Engineer: The target is a CP12 domain-containing protein from Leptolyngbya: MAHATGNVTIEQRLNTLIESAHDVCSTNGTISDDCAAAWDAVEEVQAEISHRRSAVKTSLTVFCDDNPDAPECRIYDV

The starting nanobody, numbered sequentially along its chain, is: QVQLVESGGGLVQVGGSLRLSCVVSGSIFSNYHVGWYRQAPGKRREMVADILSSGKTGYAGSVKGRFTISRDNAKKTSYLQMNNVKPEDTGVYYCRLFGVETYWGQGTQVTVSS

Modelled complex:
Amino acid sequence: MAHATGNVTIEQRLNTLIESAHDVCSTNGTISDDCAAAWDAVEEVQAEISHRRSAVKTSLTVFCDDNPDAPECRIYDV
Amino acid sequence: QVQLVESGGGLVQVGGSLRLSCVVSGSIFSNYHVGWYRQAPGKRREMVADILSSGKTGYAGSVKGRFTISRDNAKKTSYLQMNNVKPEDTGVYYCRLFGVETYWGQGTQVTVSS
């Protein structure tokens, strides 16, 4: 879908899921099936973010070994 | 570098009270959510309470009315006030700071004795 309007980052989607999970668990109880499913969805997105960050780091590391002067490789802190 | 340091665990008598603290070092806290979890021997880790960055709180049914979670963004600290403790509250209590990333504390032992 188009990136230009209503842009929602994966991090923003995660926060929405967390708030939704909290609300479901408050309404239906922390041991309810709906509560468990909601937190499973949160954990799935957290894992996706971690995977994406690991992949980006690996690619950037290789690129920077070959291109140490590139703007992407000149940062004060990581 | 984000680190979580838990304190306040120990031995407490049935019906007594104990306050756990989780201090977060580093530049993040206010936009993250905090959860307190516990794990009894031979059991799975379970969520006890959470407090969202908005201040919304939630509790497991087994602790509702007895435990209170809070946070102080200025001190980058979350508290879990445990009142009227029961033997089933015995376990290792973990603080979790979560958002785009998840960070766990080392755990602090709470032992409820009769």
């Amino acid at each position: 879908m188009a990136h230009a309007t209503g842009n929602v980052t994966i991090e923003q989607r995660l926060n929405t899921l967390i708030e939704s999970a909290h609300d479901v668990c408050s309404t239906n109880g922390t041991i309810s099936d709906d509560c468990a499913a909601a937190w499973d969805a949160v954990e799935e997105v957290q894992a996706e973010i971690s995977h994406r960050r690991s992949a980006v780091k690996t690619s950037l590391t290789v690129f920077c070994d070959d291109n140490p002067d590139a703007p992407e490789c000149r940062i004060y802190d990581v | 570098q984000v680190q979580l340091v838990e304190s306040g665990g120990g031995l407490v008598q049935v019906g007594g009270s104990l306050r756990l603290s989780c201090v977060v070092s580093g530049s993040i806290f206010s936009n993250y959510h905090v959860g307190w979890y516990r794990q009894a021997p031979g059991k799975r880790r379970e969520m006890v309470a959470d407090i969202l960055s908005s201040g919304k709180t939630g509790y497991a049914g087994s602790v509702k009315g007895r435990f209170t979670i809070s946070r102080d963004n200025a001190k980058k600290t979350s508290y879990l006030q445990m009142n009227n403790v029961k033997p089933e509250d015995t376990g290792v209590y973990y603080c979790r700071l979560f958002g785009v990333e998840t960070y766990w504390g080392q755990g602090t032992q709470v032992t409820v004795s009769s």

Where is the site?

Analyst: It is a mostly helical surface of the target, between Glu11 and Arg53. Every structure and binding outcome here is predicted, and none is measured. The starting nanobody has no reliable pose, so its residues have no assignable contacts.

Engineer: What does p.Leu52Val, in the binder's CDR2, do?

Analyst: It gives a poorer predicted binder. The pose stays uncertain, so contacts offer no explanation.

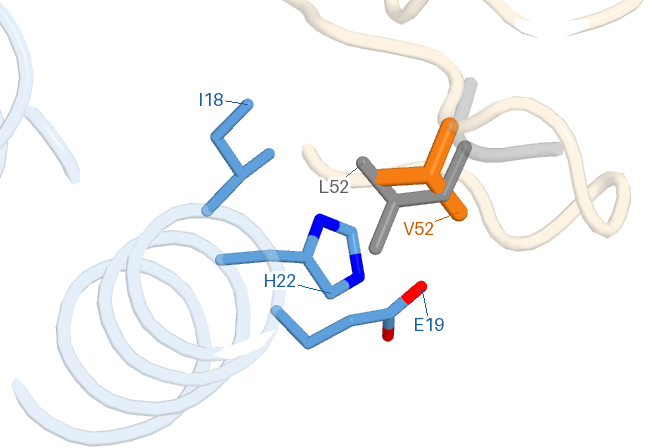
The p.Leu52Val swap, with the old side chain gray, the new one orange, and target Ile18, Glu19 and His22 blue. In every panel, a dashed line is a polar contact in that particular model; the discussion ignores those that don't recur across predictions.

Engineer: And p.His33Leu + p.Gly99Ser + p.Val100Tyr, across CDR1 and CDR3?

Analyst: Together they are predicted to diminish binding. No dependable pose emerges, and no single swap can be blamed.

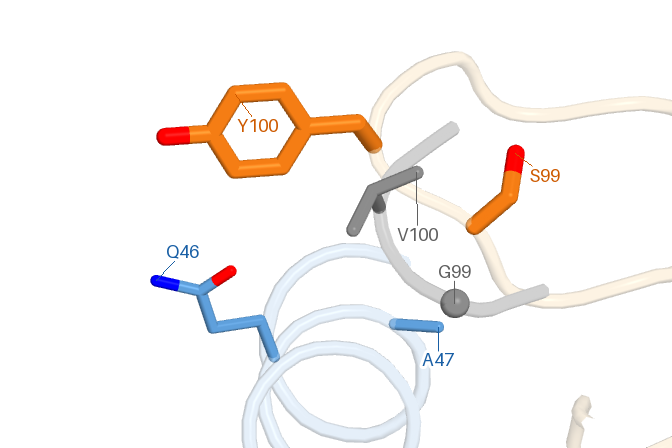
The p.Val100Tyr and p.Gly99Ser swaps with target Gln46 and Ala47, the old binder overlaid on the new pose.

Engineer: How about p.His33Phe + p.Leu52Ser + p.Val100Arg, one in each CDR?

Analyst: This candidate is predicted to bind more weakly, and its placement is unresolved.

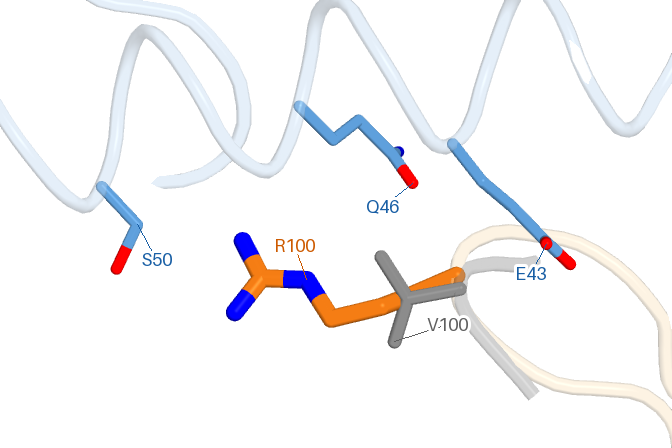
The p.Val100Arg swap with target Glu43, Gln46 and Ser50, the old binder overlaid on the new pose.

Engineer: What about enlarging a CDR3 aromatic with p.Phe98Trp?

Analyst: That is predicted to be deleterious. The extra bulk may be hard to accommodate, though no trustworthy pose supports this.

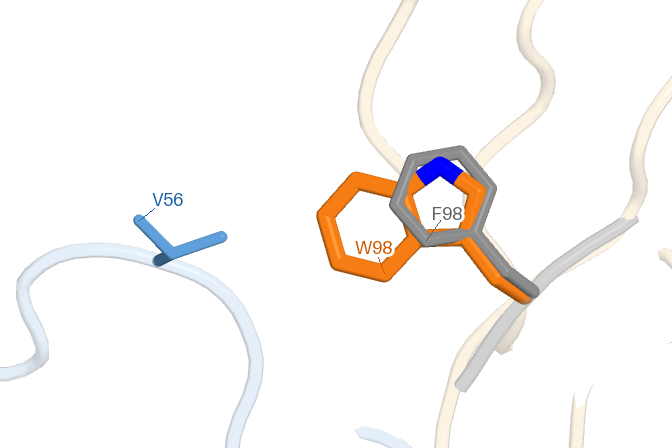
The p.Phe98Trp swap with target Val56, the old binder overlaid on the new pose.

Engineer: And p.Lys56Arg, in CDR2?

Analyst: It is predicted to be roughly neutral. The positive charge is kept, the pose stays uncertain, and the starting design remains the current lead.

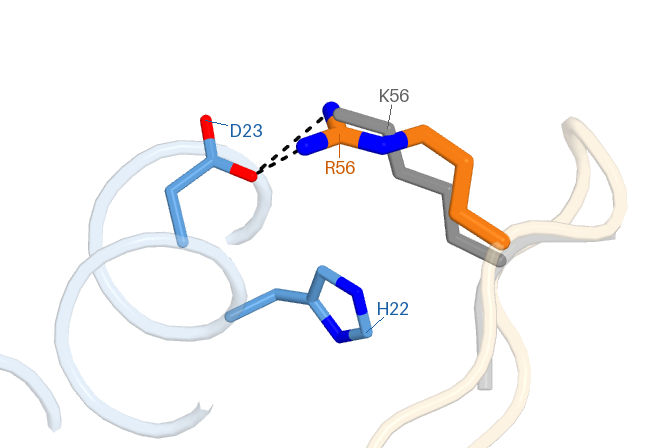
The p.Lys56Arg swap with target His22 and Asp23.

Engineer: What does p.Val100Tyr do alone?

Analyst: It makes a poorer predicted binder, with no reliable contacts to say why.

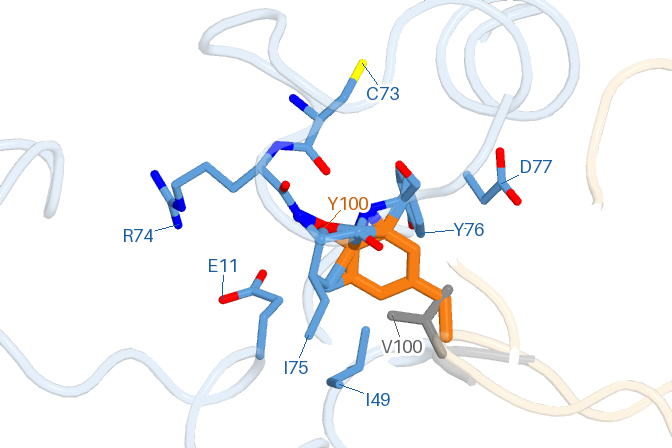
The p.Val100Tyr swap with target Glu11, Ile49 and Cys73 through Asp77, the old binder overlaid on the new pose.

Engineer: And p.His33Ile, in CDR1?

Analyst: Binding is predicted to diminish. The nanobody still finds no settled position.

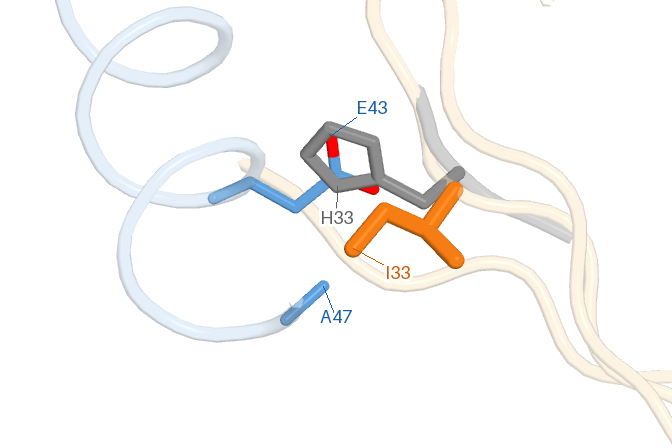
The p.His33Ile swap with target Glu43 and Ala47, the old binder overlaid on the new pose.

Engineer: What about shrinking the CDR3 aromatic with p.Phe98Thr?

Analyst: That is predicted to boost binding, and it becomes the current lead. A credible pose appears, with binder Thr98 against target Ile18. Threonine's short, branched side chain probably fits against the helix where the large rings of phenylalanine and tryptophan cannot.

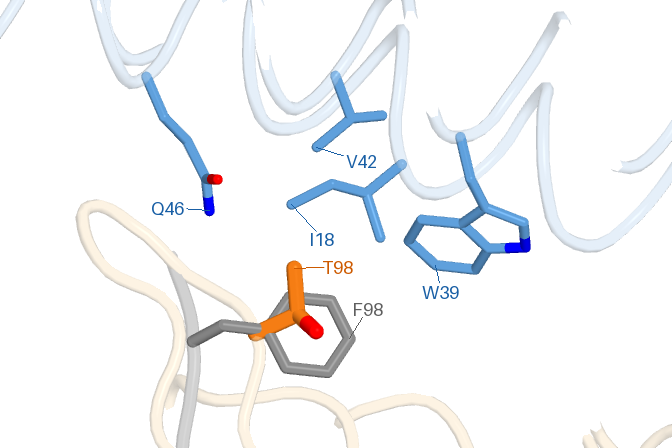
The p.Phe98Thr swap with target Ile18, Trp39, Val42 and Gln46.

Engineer: In that lead, binder His33 hydrogen-bonds to target Asn15 and rests on Ile18. What does p.His33Ile do now?

Analyst: It is predicted to bind more weakly, and the pose becomes unreliable. Isoleucine can supply hydrophobic contact, but its side chain cannot hydrogen-bond, which may be the cost.

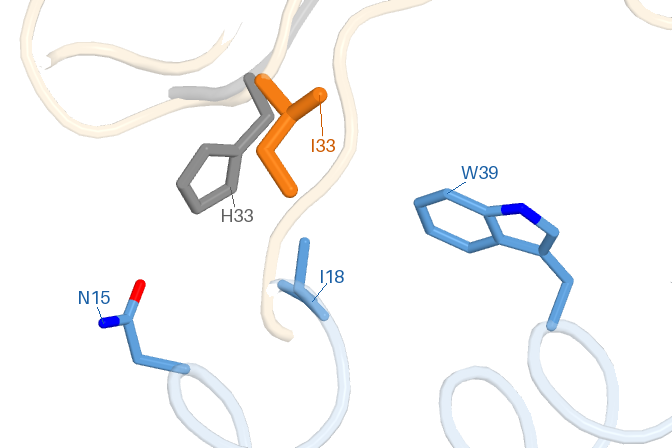
The p.His33Ile swap with target Asn15, Ile18 and Trp39, the variant overlaid on the earlier pose.

Engineer: Binder Asp50, in CDR2, packs against target His22 and hydrogen-bonds to it. How does p.Asp50Leu fare?

Analyst: It is a far poorer predicted binder, without a dependable pose. A purely aliphatic side chain gives up the hydrogen bond and apparently offers the histidine ring nothing to compensate.

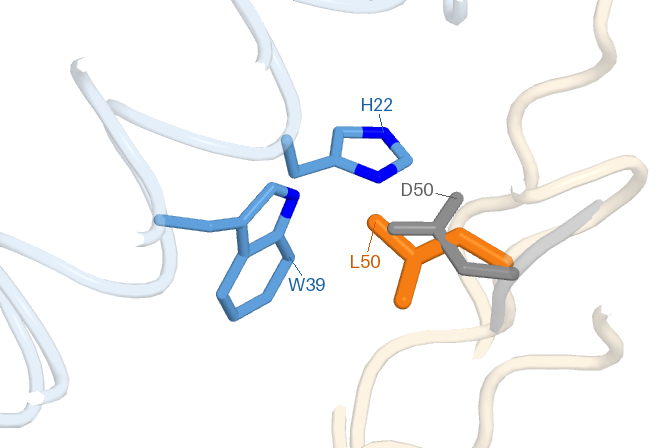
The p.Asp50Leu swap with target His22 and Trp39, the variant overlaid on the earlier pose.

Engineer: What about p.Thr98Ser, at the binder residue touching target Ile18?

Analyst: That is predicted to be deleterious, and confidence in the pose goes. Serine keeps the hydroxyl but lacks the methyl group, suggesting that this small nonpolar contact matters.

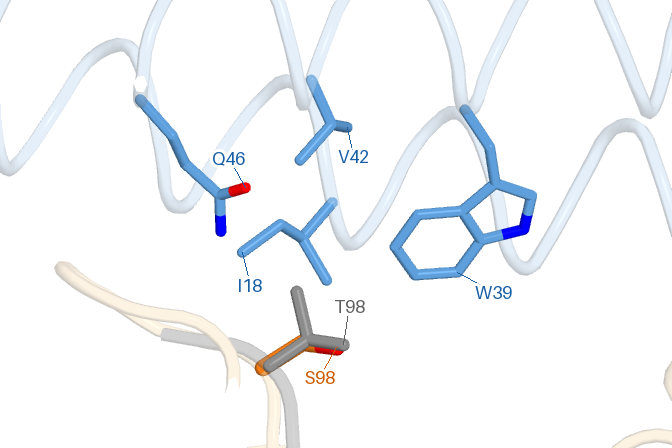
The p.Thr98Ser swap with target Ile18, Trp39, Val42 and Gln46.

Engineer: In CDR2, Leu52 lies against target Glu19 and His22. Binder Lys56 touches target His22 and forms a salt bridge with Asp23, while binder Gly58 grazes target His22 and Ser26. What about p.Leu52Pro + p.Lys56Arg + p.Gly58Ser?

Analyst: The set is predicted to diminish binding and leaves the placement uncertain. Proline might distort the loop, but the three effects cannot be separated.

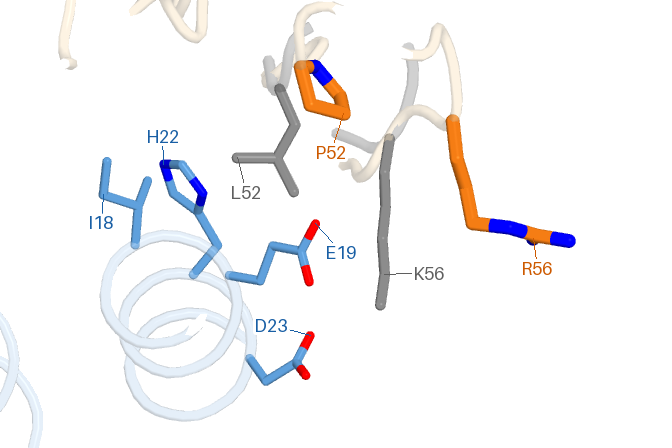
The p.Leu52Pro and p.Lys56Arg swaps with target Ile18, Glu19, His22 and Asp23.

Engineer: Binder Lys56 and Thr98 have the contacts just described, and CDR3's Thr102 hydrogen-bonds to target Gln46. How about p.Lys56Gln + p.Thr98Gln + p.Thr102Ser?

Analyst: This candidate is predicted to bind much more weakly, with no reliable pose. It removes the salt bridge's positive charge and puts a longer polar group beside target Ile18. Either could contribute, as could the change at 102.

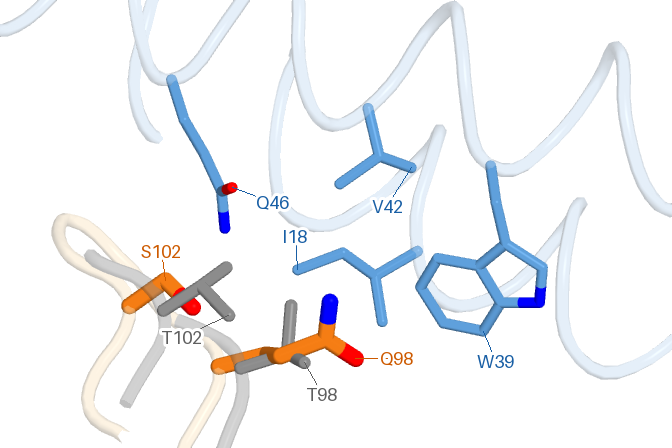
The p.Thr98Gln and p.Thr102Ser swaps with target Ile18, Trp39, Val42 and Gln46.

Engineer: Binder Gly58 skims target His22 and Ser26, Tyr59 brushes target Thr30, and Thr102 bonds to target Gln46. What of p.Gly58Phe + p.Tyr59Arg + p.Thr102Ile?

Analyst: Those swaps are predicted to be strongly deleterious, and the pose is no longer credible. Phenylalanine may crowd the helix, and isoleucine lacks threonine's hydrogen-bonding hydroxyl, but neither is tested alone.

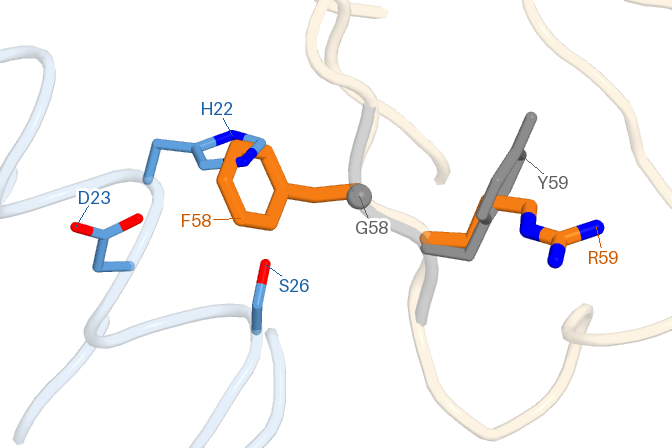
The p.Gly58Phe and p.Tyr59Arg swaps with target His22, Asp23 and Ser26, the variant overlaid on the earlier pose.

Engineer: And p.Asp50Tyr, at the binder residue that packs and hydrogen-bonds with target His22?

Analyst: It is a far better predicted binder and becomes the current lead. Tyr50 packs against target His22 and Ser26, and the pose shifts. In the binder's framework, Arg44 gains contact with target Ile31, and Met47 trades packing on target Thr30 and Trp39 for His22. Binder Lys56 loses its contact with target His22.

So the aspartate's hydrogen bond is dispensable. A broad aromatic ring probably covers the histidine and its neighbor in a way leucine cannot, though the repositioning may also contribute.

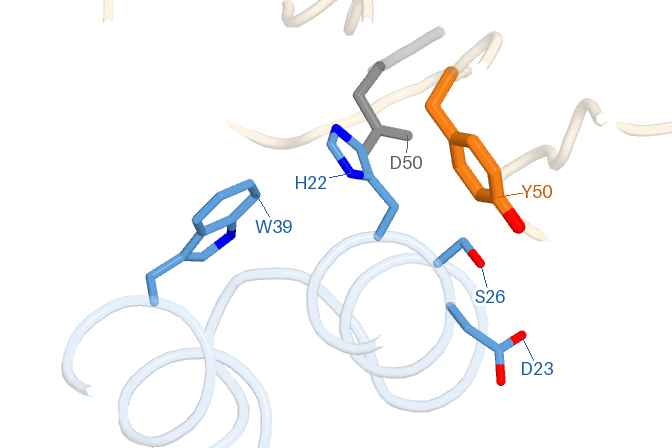
The p.Asp50Tyr swap with target His22, Asp23, Ser26 and Trp39.

Engineer: Binder Tyr59 now grazes target Ser26. In CDR3, Arg96 packs against target Trp39, and Gly99 makes a backbone hydrogen bond to target Gln46. What does p.Tyr59Gln + p.Arg96Lys + p.Gly99Tyr do?

Analyst: The combination is predicted to bind more tightly and becomes the current lead. Tyr99 keeps the backbone bond and adds packing against target Glu11, Leu14 and Asn15. Gln59 still grazes target Ser26, and Lys96 only brushes target Trp39. Elsewhere, binder Met47 reaches target Cys25, and Lys56 gains a salt bridge with target Glu19. The surface newly covered by tyrosine is a plausible reason, but the credit belongs to the three swaps together.

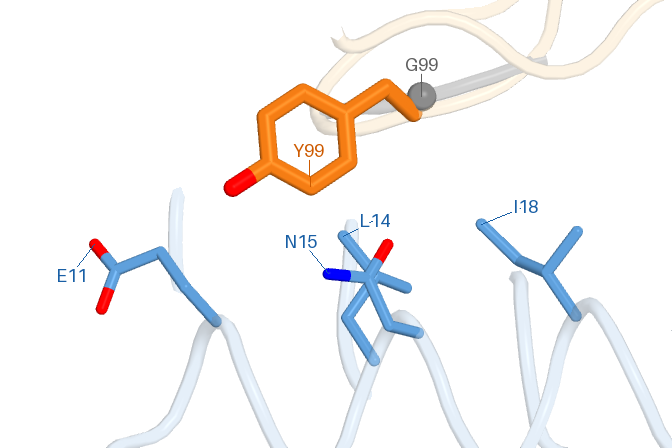
The p.Gly99Tyr swap with target Glu11, Leu14, Asn15 and Ile18.

Engineer: Which design is best overall?

Analyst: The one carrying p.Asp50Tyr + p.Tyr59Gln + p.Arg96Lys + p.Phe98Thr + p.Gly99Tyr is a far better predicted binder than the start, with a confidently modelled interface: QVQLVESGGGLVQVGGSLRLSCVVSGSIFSNYHVGWYRQAPGKRREMVAYILSSGKTGQAGSVKGRFTISRDNAKKTSYLQMNNVKPEDTGVYYCKLTYVETYWGQGTQVTVSS

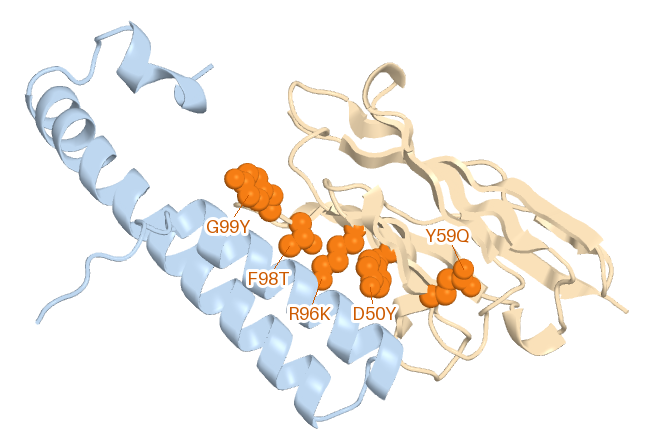
The final complex, target pale blue and binder pale orange, with side chains that differ from the start as orange spheres.

Engineer: What does this target want from a binder?

Analyst: The predictions favor covering target Ile18 and His22. At binder position 98, that means a compact, branched threonine against target Ile18 and Trp39. At 50, it means tyrosine against target His22 and Ser26. They also favor keeping binder His33, which hydrogen-bonds to target Asn15, and Leu52, beside target Glu19 and His22.

Less directly supported are tyrosine at binder position 99 over target Glu11, Leu14 and Asn15, a positive charge at 56 for target Glu19, valine at 100 against target Ile49, and a hydroxyl at 102 for target Gln46. Framework Arg44 and Met47 extend the modelled interface to target Cys25, Thr30 and Ile31.

The predictions argue against large rings or serine at binder position 98, leucine at 50 and isoleucine at 33. Valine at 52 and tyrosine at 100 are also disfavored, though that evidence comes from designs without a reliable pose.